# Fitting a nanobody to the FKBP-type domain of trigger factor

A tryptophan on a target loop is the landmark of this site, touched by five side chains of the starting nanobody. Nearby lies a pocket rich in phenylalanines. The target is the FKBP-type PPIase domain of trigger factor from *Geobacter sulfurreducens*. All structures and binding effects described here are computed, not measured.

Target: GHFAVIDFTGYVDGVPFEGGSAESYQLELGSGRFIPGFEEQIVGMKTGESKSMSLNFPEDYWNKDLAGKEARFDVILSEIKVKELP

Starting nanobody: EVQLVESGGGLVQPGGSLRLSCAASGRTDDDYDMAWFRQAPGQEREFVAGIIWSEDKTLYADSVRGRFTNSRDNSKNTLYLQMNSLRAEDTAVYYCAAMPASRFPQLLRADKYDYWGQGTLVTVSS

A model of the two together, with the target as the first chain:
Amino acid sequence: GHFAVIDFTGYVDGVPFEGGSAESYQLELGSGRFIPGFEEQIVGMKTGESKSMSLNFPEDYWNKDLAGKEARFDVILSEIKVKELP
Amino acid sequence: EVQLVESGGGLVQPGGSLRLSCAASGRTDDDYDMAWFRQAPGQEREFVAGIIWSEDKTLYADSVRGRFTNSRDNSKNTLYLQMNSLRAEDTAVYYCAAMPASRFPQLLRADKYDYWGQGTLVTVSS
């Protein structure tokens, strides 16, 4: 798989929320371990690119303050690591 | 590569208590989000209680809050579910489940868990 090294900050109703930000977070693309739709929006980004994206937390998310809510994430892609050999 | 084995089920009267254990073996040095699910005959599996690794936080389904206590003993790689004030509707096979820890875990979704035990039967009947 591919790994994306990202910085991100998440907002709900314009306010940063607890646990919604990180620096140098390594995300394995295709793993399904991030919220739905996030990995799809990383596809096509270039190293150093910043992107603002909107995603919905699942209605059955454990944190009732976030469940079913739209979140906006400001993301910076610092590195893409490719596992396959050429 | 993680193996989970539940124990502690049995027959108990309404109002009674049981303590379930889930012993983990294999690659237990990684961080895992873990949960208990239960399934009554003819029903879908339902979330009972979960532990988020990164926050060491325990979450409960509304139907069990205040009656069940979920806890973890890292020295024994064991997850516990203390069940008090048991009711007939608590009758089910109880399963322990685990998945690699995540920043935004979907704890309530059974289809997100990679590892499952074989289950332990709890019967609450007079």

Numbering runs sequentially along each chain, not by an antibody scheme. The nanobody's CDR2 and CDR3 loops meet at target Trp62, and CDR3 also reaches the pocket, lined by target Phe8, Phe34, Ile35, Phe57 and Phe73. Below, substituted residues always belong to the nanobody, and the residues they touch to the target.

## Mutant 1

Valine in place of Leu59 and isoleucine in place of Leu107 alter two Trp62 contacts. Proline replaces Arg103, which touched Ser21, Tyr25 and Phe34, and arginine replaces Lys112, which had no lasting partner. Predicted binding is tighter, making this the running best. Pro103 rests against Phe8, Tyr25 and Phe34, and Arg112's backbone hydrogen-bonds to Arg33, although two salt bridges disappear. Rigid, nonpolar proline may suit that aromatic patch, but its share is not isolated.

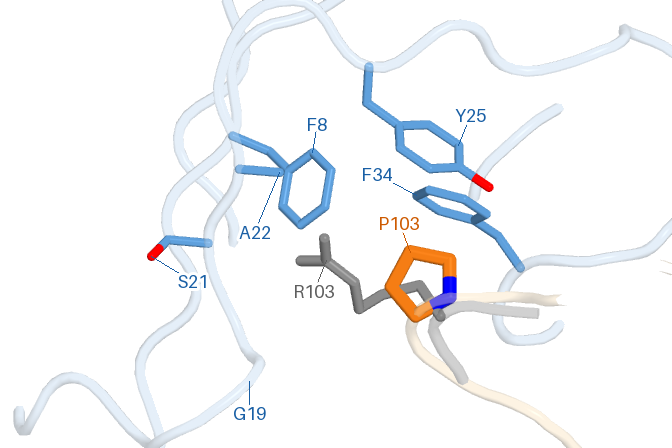
Proline in place of Arg103 near target Phe8, Tyr25 and Phe34, with the old side chain gray, the new orange and the target blue. Each close-up shows one of several predicted models, with close polar atoms joined by dashes; the text counts only contacts that most of the models share.

## Mutant 2

Leucine returns in place of Val59, and arginine replaces Leu108; both old residues touched Trp62. The mutant is predicted to bind far more weakly. Arg108 hydrogen-bonds to Asp60's backbone, and both it and binder Ile107 lose Trp62. Lost nonpolar packing is the likely cost.

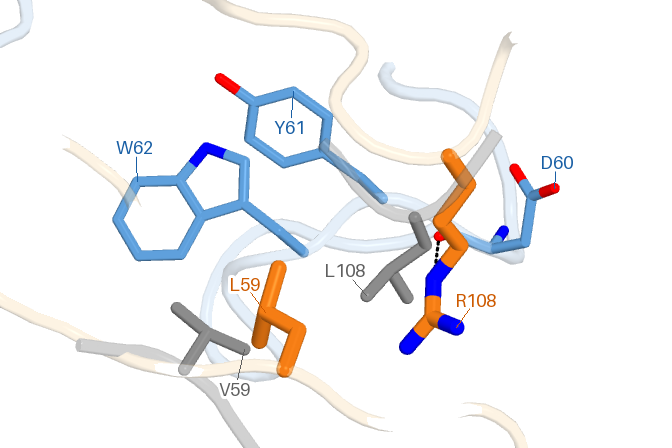
Arginine at 108 and leucine at 59, near target Asp60 and Trp62.

## Mutant 3

Glutamate goes in place of Val59, against Trp62, and leucine in place of Phe104, in the pocket. Modelled binding weakens. Leu104 gains Phe38 but loses Phe17 and Gly20, and hydrogen bonds to target Arg33 vanish. Glu59 still meets Trp62, where its charge may be unwelcome.

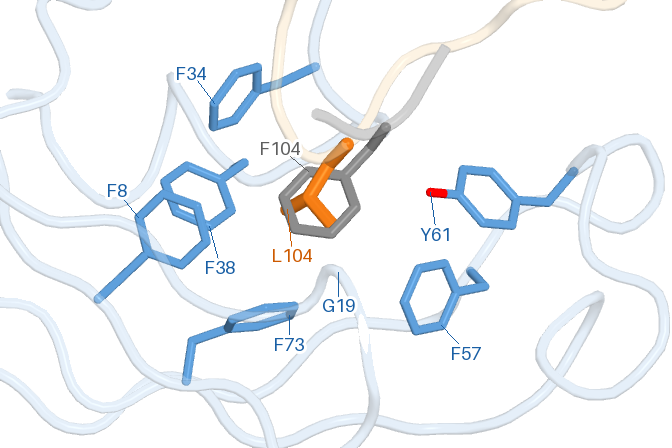
Leucine in place of Phe104, among target Phe34, Phe38 and Phe73.

## Mutant 4

Arginine replaces Ser102, which hydrogen-bonded to Arg33's backbone, and phenylalanine replaces Pro103 on the aromatic patch. The pair is predicted to bind more weakly. Phe103 adds contacts, but Arg102 lies against Arg33, which loses its salt bridge to binder Asp114. Charge repulsion may outweigh the extra packing.

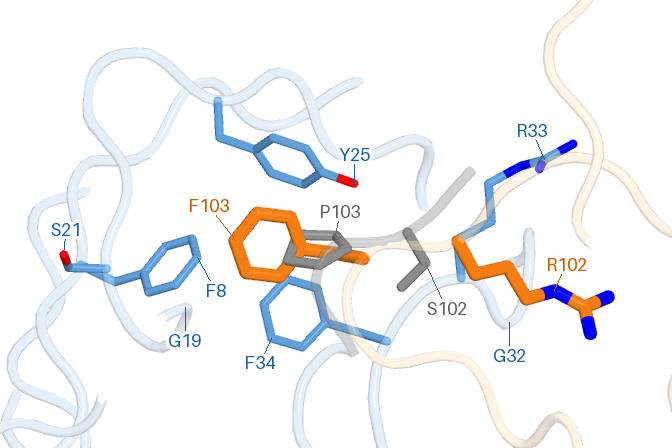
Phenylalanine at 103 and arginine at 102, near target Tyr25 and Arg33.

## Mutant 5

At Trp62, arginine stands in place of Lys57 and leucine in place of Val59. Arginine also replaces Met99 and alanine Pro100, both of which only grazed Arg33. Weaker binding is predicted. Trp62 keeps its partners, and Arg99 and Ala100 now lean on Arg33, so the contacts offer no clear explanation.

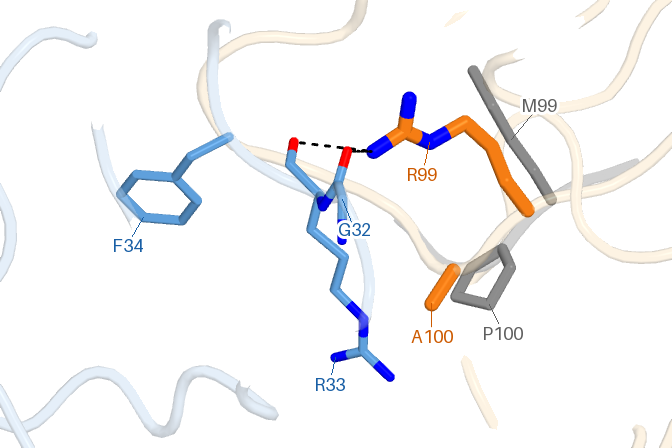
Arginine at 99 and alanine at 100, beside target Arg33.

## Mutant 6

Alanine replaces Pro100, near Arg33; phenylalanine replaces Pro103, on the aromatic patch; arginine replaces Leu108, on Trp62; and lysine replaces Arg109, on Asp60. This combination is expected to bind more weakly. Phe103 spreads further and Lys109 forms a salt bridge with Asp60, but positions 107 and 108 both release Trp62, which probably matters more.

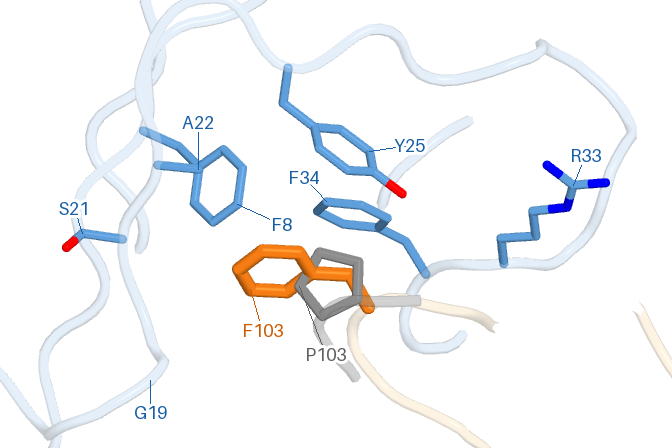
Phenylalanine in place of Pro103, near target Phe8, Tyr25 and Phe34.

## Mutant 7

Tryptophan in place of Val59, at Trp62, accompanies leucine in place of the pocket's Phe104. The prediction is weaker binding. Trp59 also reaches Lys64, while binder Lys57 loses Trp62 and binder Ser102 loses Arg33. The bulky indole may displace its CDR2 neighbour.

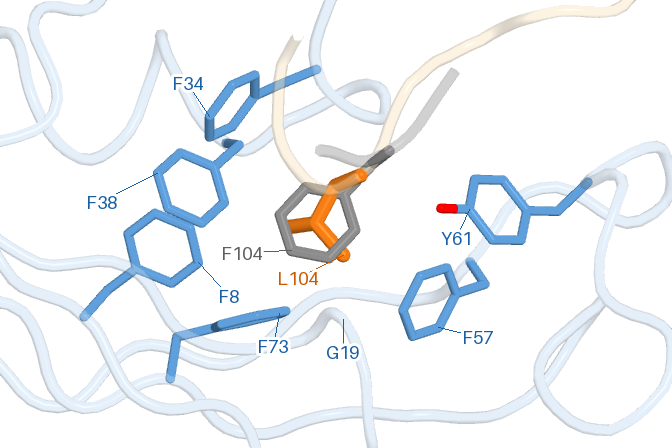
Leucine in place of Phe104, near target Phe8, Phe38 and Phe57.

## Mutant 8

Leucine replaces Phe104 in the pocket, and arginine replaces Leu108 on Trp62. Computed binding is far weaker. Leu104 gains a backbone hydrogen bond with Ile35, but Arg108 leaves Trp62 for Asp60 and nears the positive Lys64. Lost packing and repulsion plausibly add up.

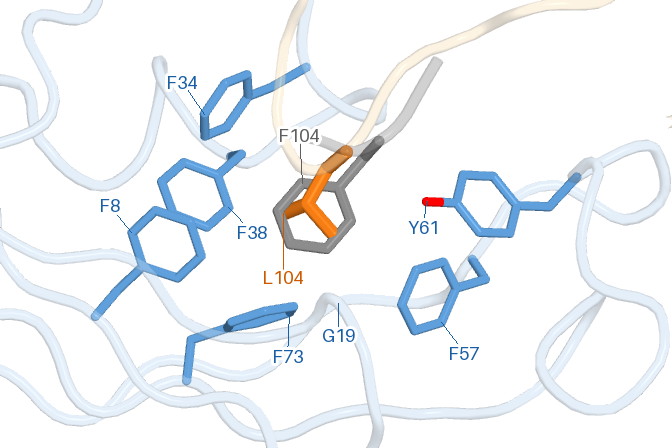
Leucine in place of Phe104, near target Phe34, Phe57 and Phe73.

## Mutant 9

Valine replaces Pro100 and threonine Ser102, both by Arg33, while isoleucine replaces the pocket's Phe104 and asparagine replaces Leu108 on Trp62. The result is predicted to bind far more weakly. Ile104 misses Phe8, Ile35 and Phe57, Thr102 lacks serine's hydrogen bond, and Asn108 abandons Trp62. The damage probably comes from several places.

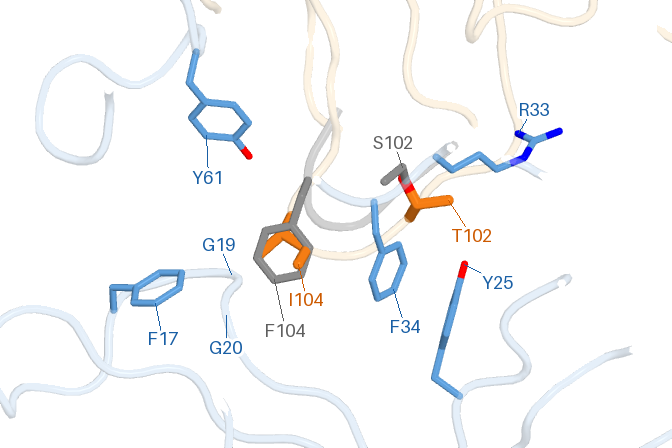
Isoleucine at 104 and threonine at 102, near target Phe17 and Phe34.

## Mutant 10

This mutant has glutamate in place of Ile52, a Trp62 contact, and glycine in place of Ala101, which brushed Tyr25. Predicted binding falls sharply. Glu52 still touches Trp62, and Gly101 has no stable partner. Burying a charge beside the indole could be costly, as could loosening CDR3.

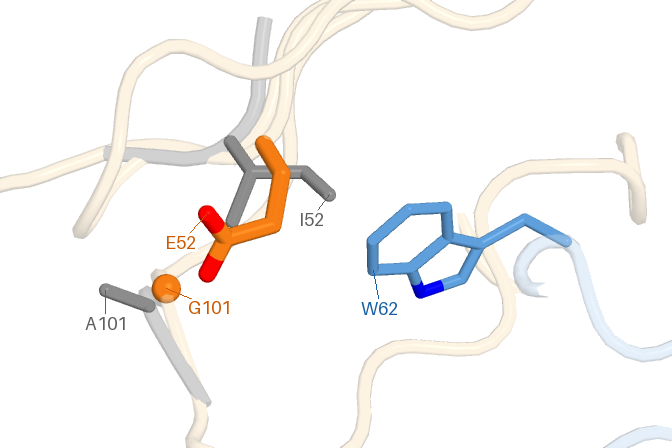
Glutamate at 52 and glycine at 101, with target Trp62.

## Mutant 11

Arginines replace both Pro103, on the aromatic patch, and Leu108, on Trp62. The mutant is modelled as binding more weakly. Both hydrogen-bond to the target's backbone, yet positions 107 and 108 again lose Trp62. Polar bonds, which compete with water, seem a poor exchange for that packing.

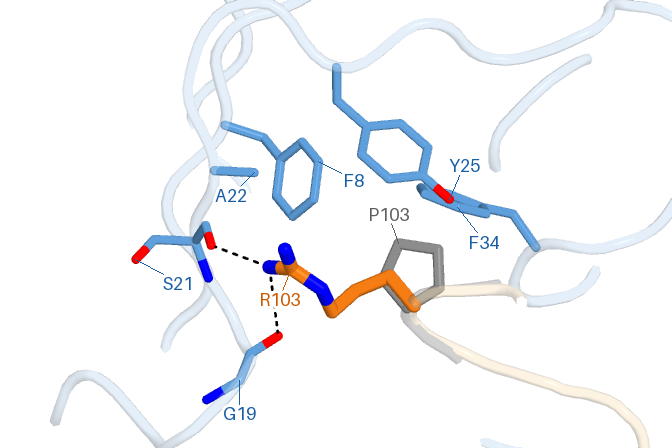
Arginine in place of Pro103, near target Gly19, Ser21 and Tyr25.

## Mutant 12

Arginine goes in place of Met99, which skimmed Arg33, and leucine in place of Phe104, in the pocket. This pair is predicted to bind more tightly and becomes the running best. Arg99 hydrogen-bonds to Arg33's backbone despite their like charges; Leu104 reaches Phe38 and forms a backbone hydrogen bond with Ile35. Both substitutions appeared in losing mutants, so their value seems to depend on what accompanies them.

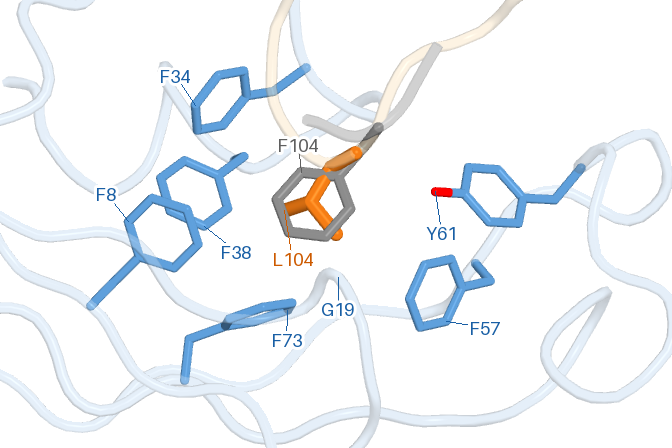
Leucine in place of Phe104, among target Phe8, Phe34 and Phe38.

## Mutant 13

Alanine replaces Arg99, bonded to Arg33, and tryptophan replaces Leu104 in the pocket. Much weaker binding is predicted. Ala99 makes no lasting contact; Trp104 touches more residues but lacks the Ile35 hydrogen bond. The lost bonds, or an oversized ring, may be responsible.

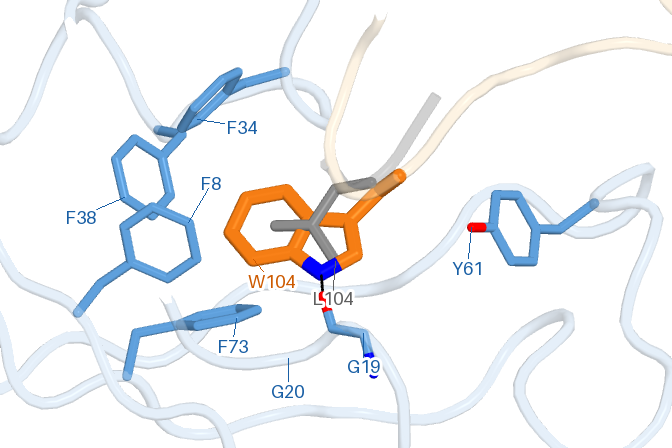
Tryptophan in place of Leu104, near target Gly19, Phe34 and Tyr61.

## Mutant 14

Alanine in place of Pro103, on the aromatic patch, joins isoleucine in place of the pocket's Leu104. The mutant is expected to bind far more weakly. Ala103 keeps only Phe34, and Ile104 loses Phe8, Phe57 and the Ile35 hydrogen bond. As in mutant 9, branching close to the backbone appears to fit poorly.

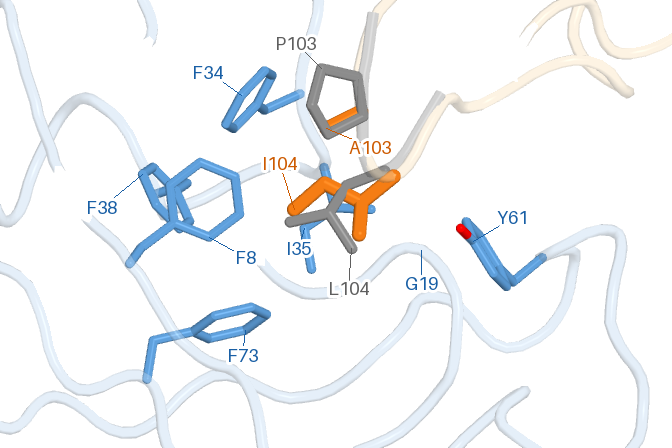
Isoleucine at 104 and alanine at 103, near target Phe8 and Phe34.

## Mutant 15

In CDR2, leucine replaces Ser54, which had no regular partner, and alanine replaces Val59, on Trp62. Predicted binding tightens, and this is the new running best. Ala59 retains Trp62, while Leu54 stays unengaged. Binder Glu55 gains Gly19 and binder Leu108 gains Asp60, suggesting an indirect settling of the loops that cannot be assigned to either substitution.

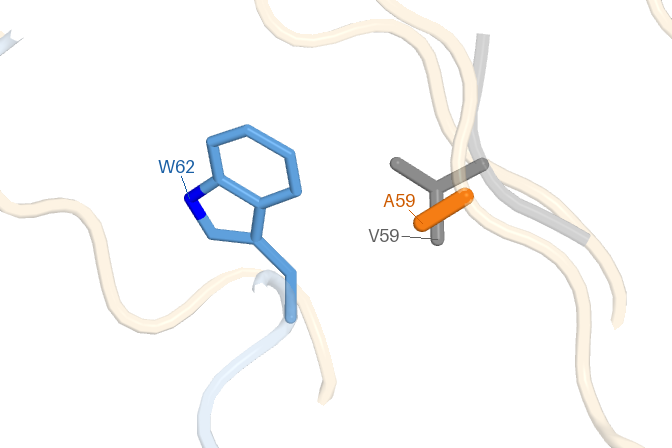
Alanine in place of Val59, beside target Trp62.

## Mutant 16

Threonine replaces Ile107, on Trp62, and tyrosine replaces Leu108, on Trp62 and Asp60. The mutant is predicted to bind far more weakly. Its placement on the target is too uncertain to read contacts, though more polar side chains may disrupt the packing around the tryptophan.

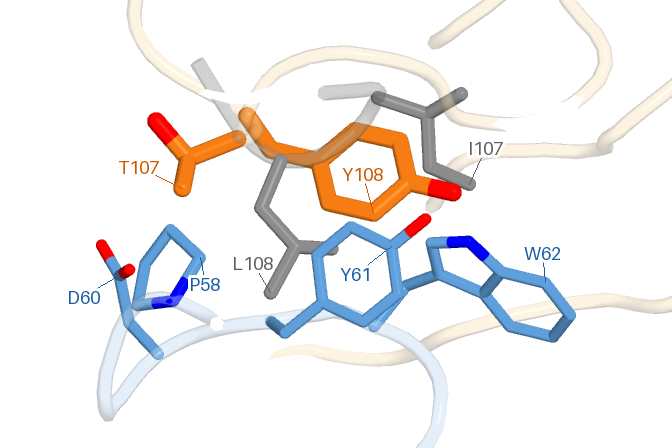
Tyrosine at 108 and threonine at 107, with target Asp60 and Trp62.

## Mutant 17

Aspartate replaces Glu55, which touched Gly19 and Trp62. Serines replace Pro100, on Arg33, and the pocket's Leu104, while tyrosine replaces Asp114, Arg33's salt-bridge partner. Modelled binding is far weaker, and no reliable arrangement emerges. Small, polar serine would presumably leave the pocket unfilled, and tyrosine cannot form the salt bridge.

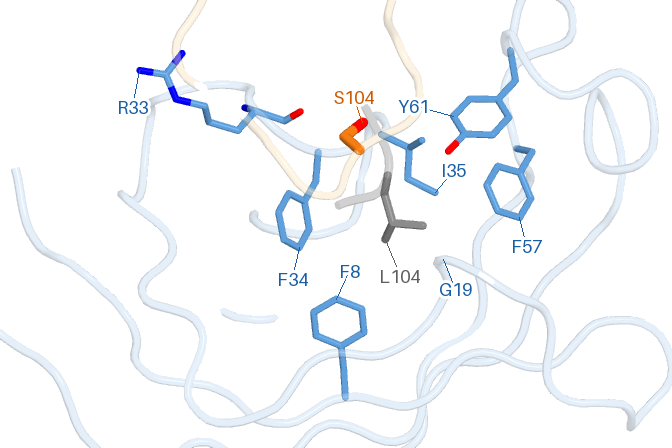
Serine in place of Leu104, overlaid on the earlier design's pose near target Phe34 and Ile35.

## Mutant 18

Arginine replaces Pro103 on the aromatic patch, phenylalanine replaces Leu104 in the pocket, leucine replaces Ile107 on Trp62, and lysine replaces Arg112, which grazed Gly32. These returns to starting residues are predicted to weaken binding. Positions 103 and 104 gain contacts while binder Glu55 loses Gly19, so contacts explain little; proline's rigidity may be missed.

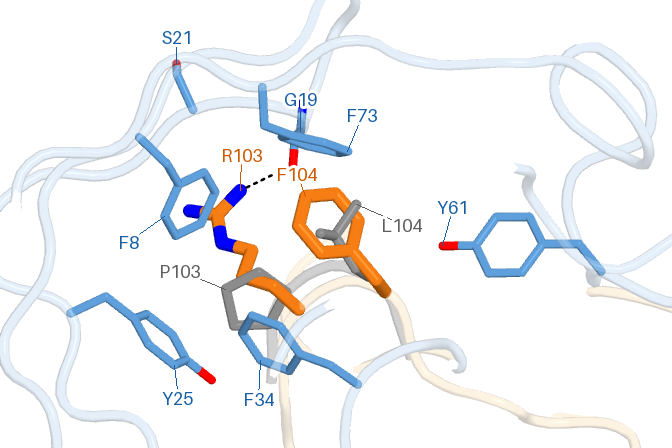
Phenylalanine at 104 and arginine at 103, near target Phe8, Tyr25 and Phe34.

## What this target wants

Mutant 15 is the overall best, predicted to bind far more tightly than the start. It carries Leu54, Ala59, Arg99, Pro103, Leu104, Ile107 and Arg112.

Final nanobody: EVQLVESGGGLVQPGGSLRLSCAASGRTDDDYDMAWFRQAPGQEREFVAGIIWLEDKTAYADSVRGRFTNSRDNSKNTLYLQMNSLRAEDTAVYYCAARPASPLPQILRADRYDYWGQGTLVTVSS

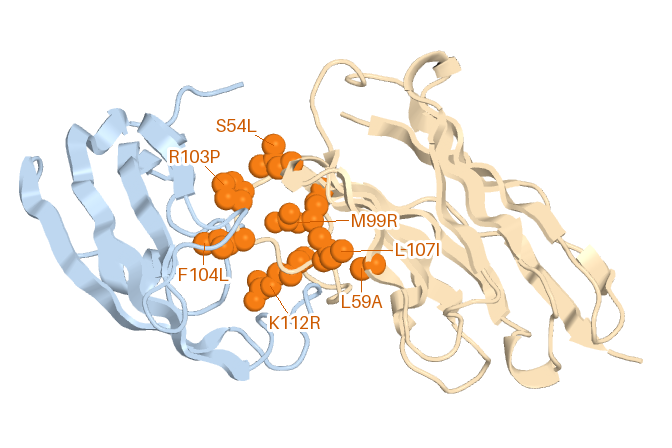
The final complex, target pale blue and binder pale orange, with side chains that differ from the start as orange spheres.

The predictions favor two nonpolar anchors, though every mutant combines substitutions, so single-position preferences are inferences. Around target Trp62, they favor aliphatic residues at binder positions 52, 107 and 108 and a small one at 59. In the pocket, they favor leucine at 104 when paired with Arg99, with phenylalanine also workable, and proline at 103 on the adjacent aromatic patch. Target Arg33 adds polar support through backbone hydrogen bonds to binder Arg99 and Ser102 and a salt bridge to binder Asp114.

The predictions disfavor glutamate at 52 or 59, polar or charged residues at 108, and isoleucine, tryptophan or serine at 104. Extra contacts elsewhere do not appear to repay the loss of close nonpolar packing at either anchor.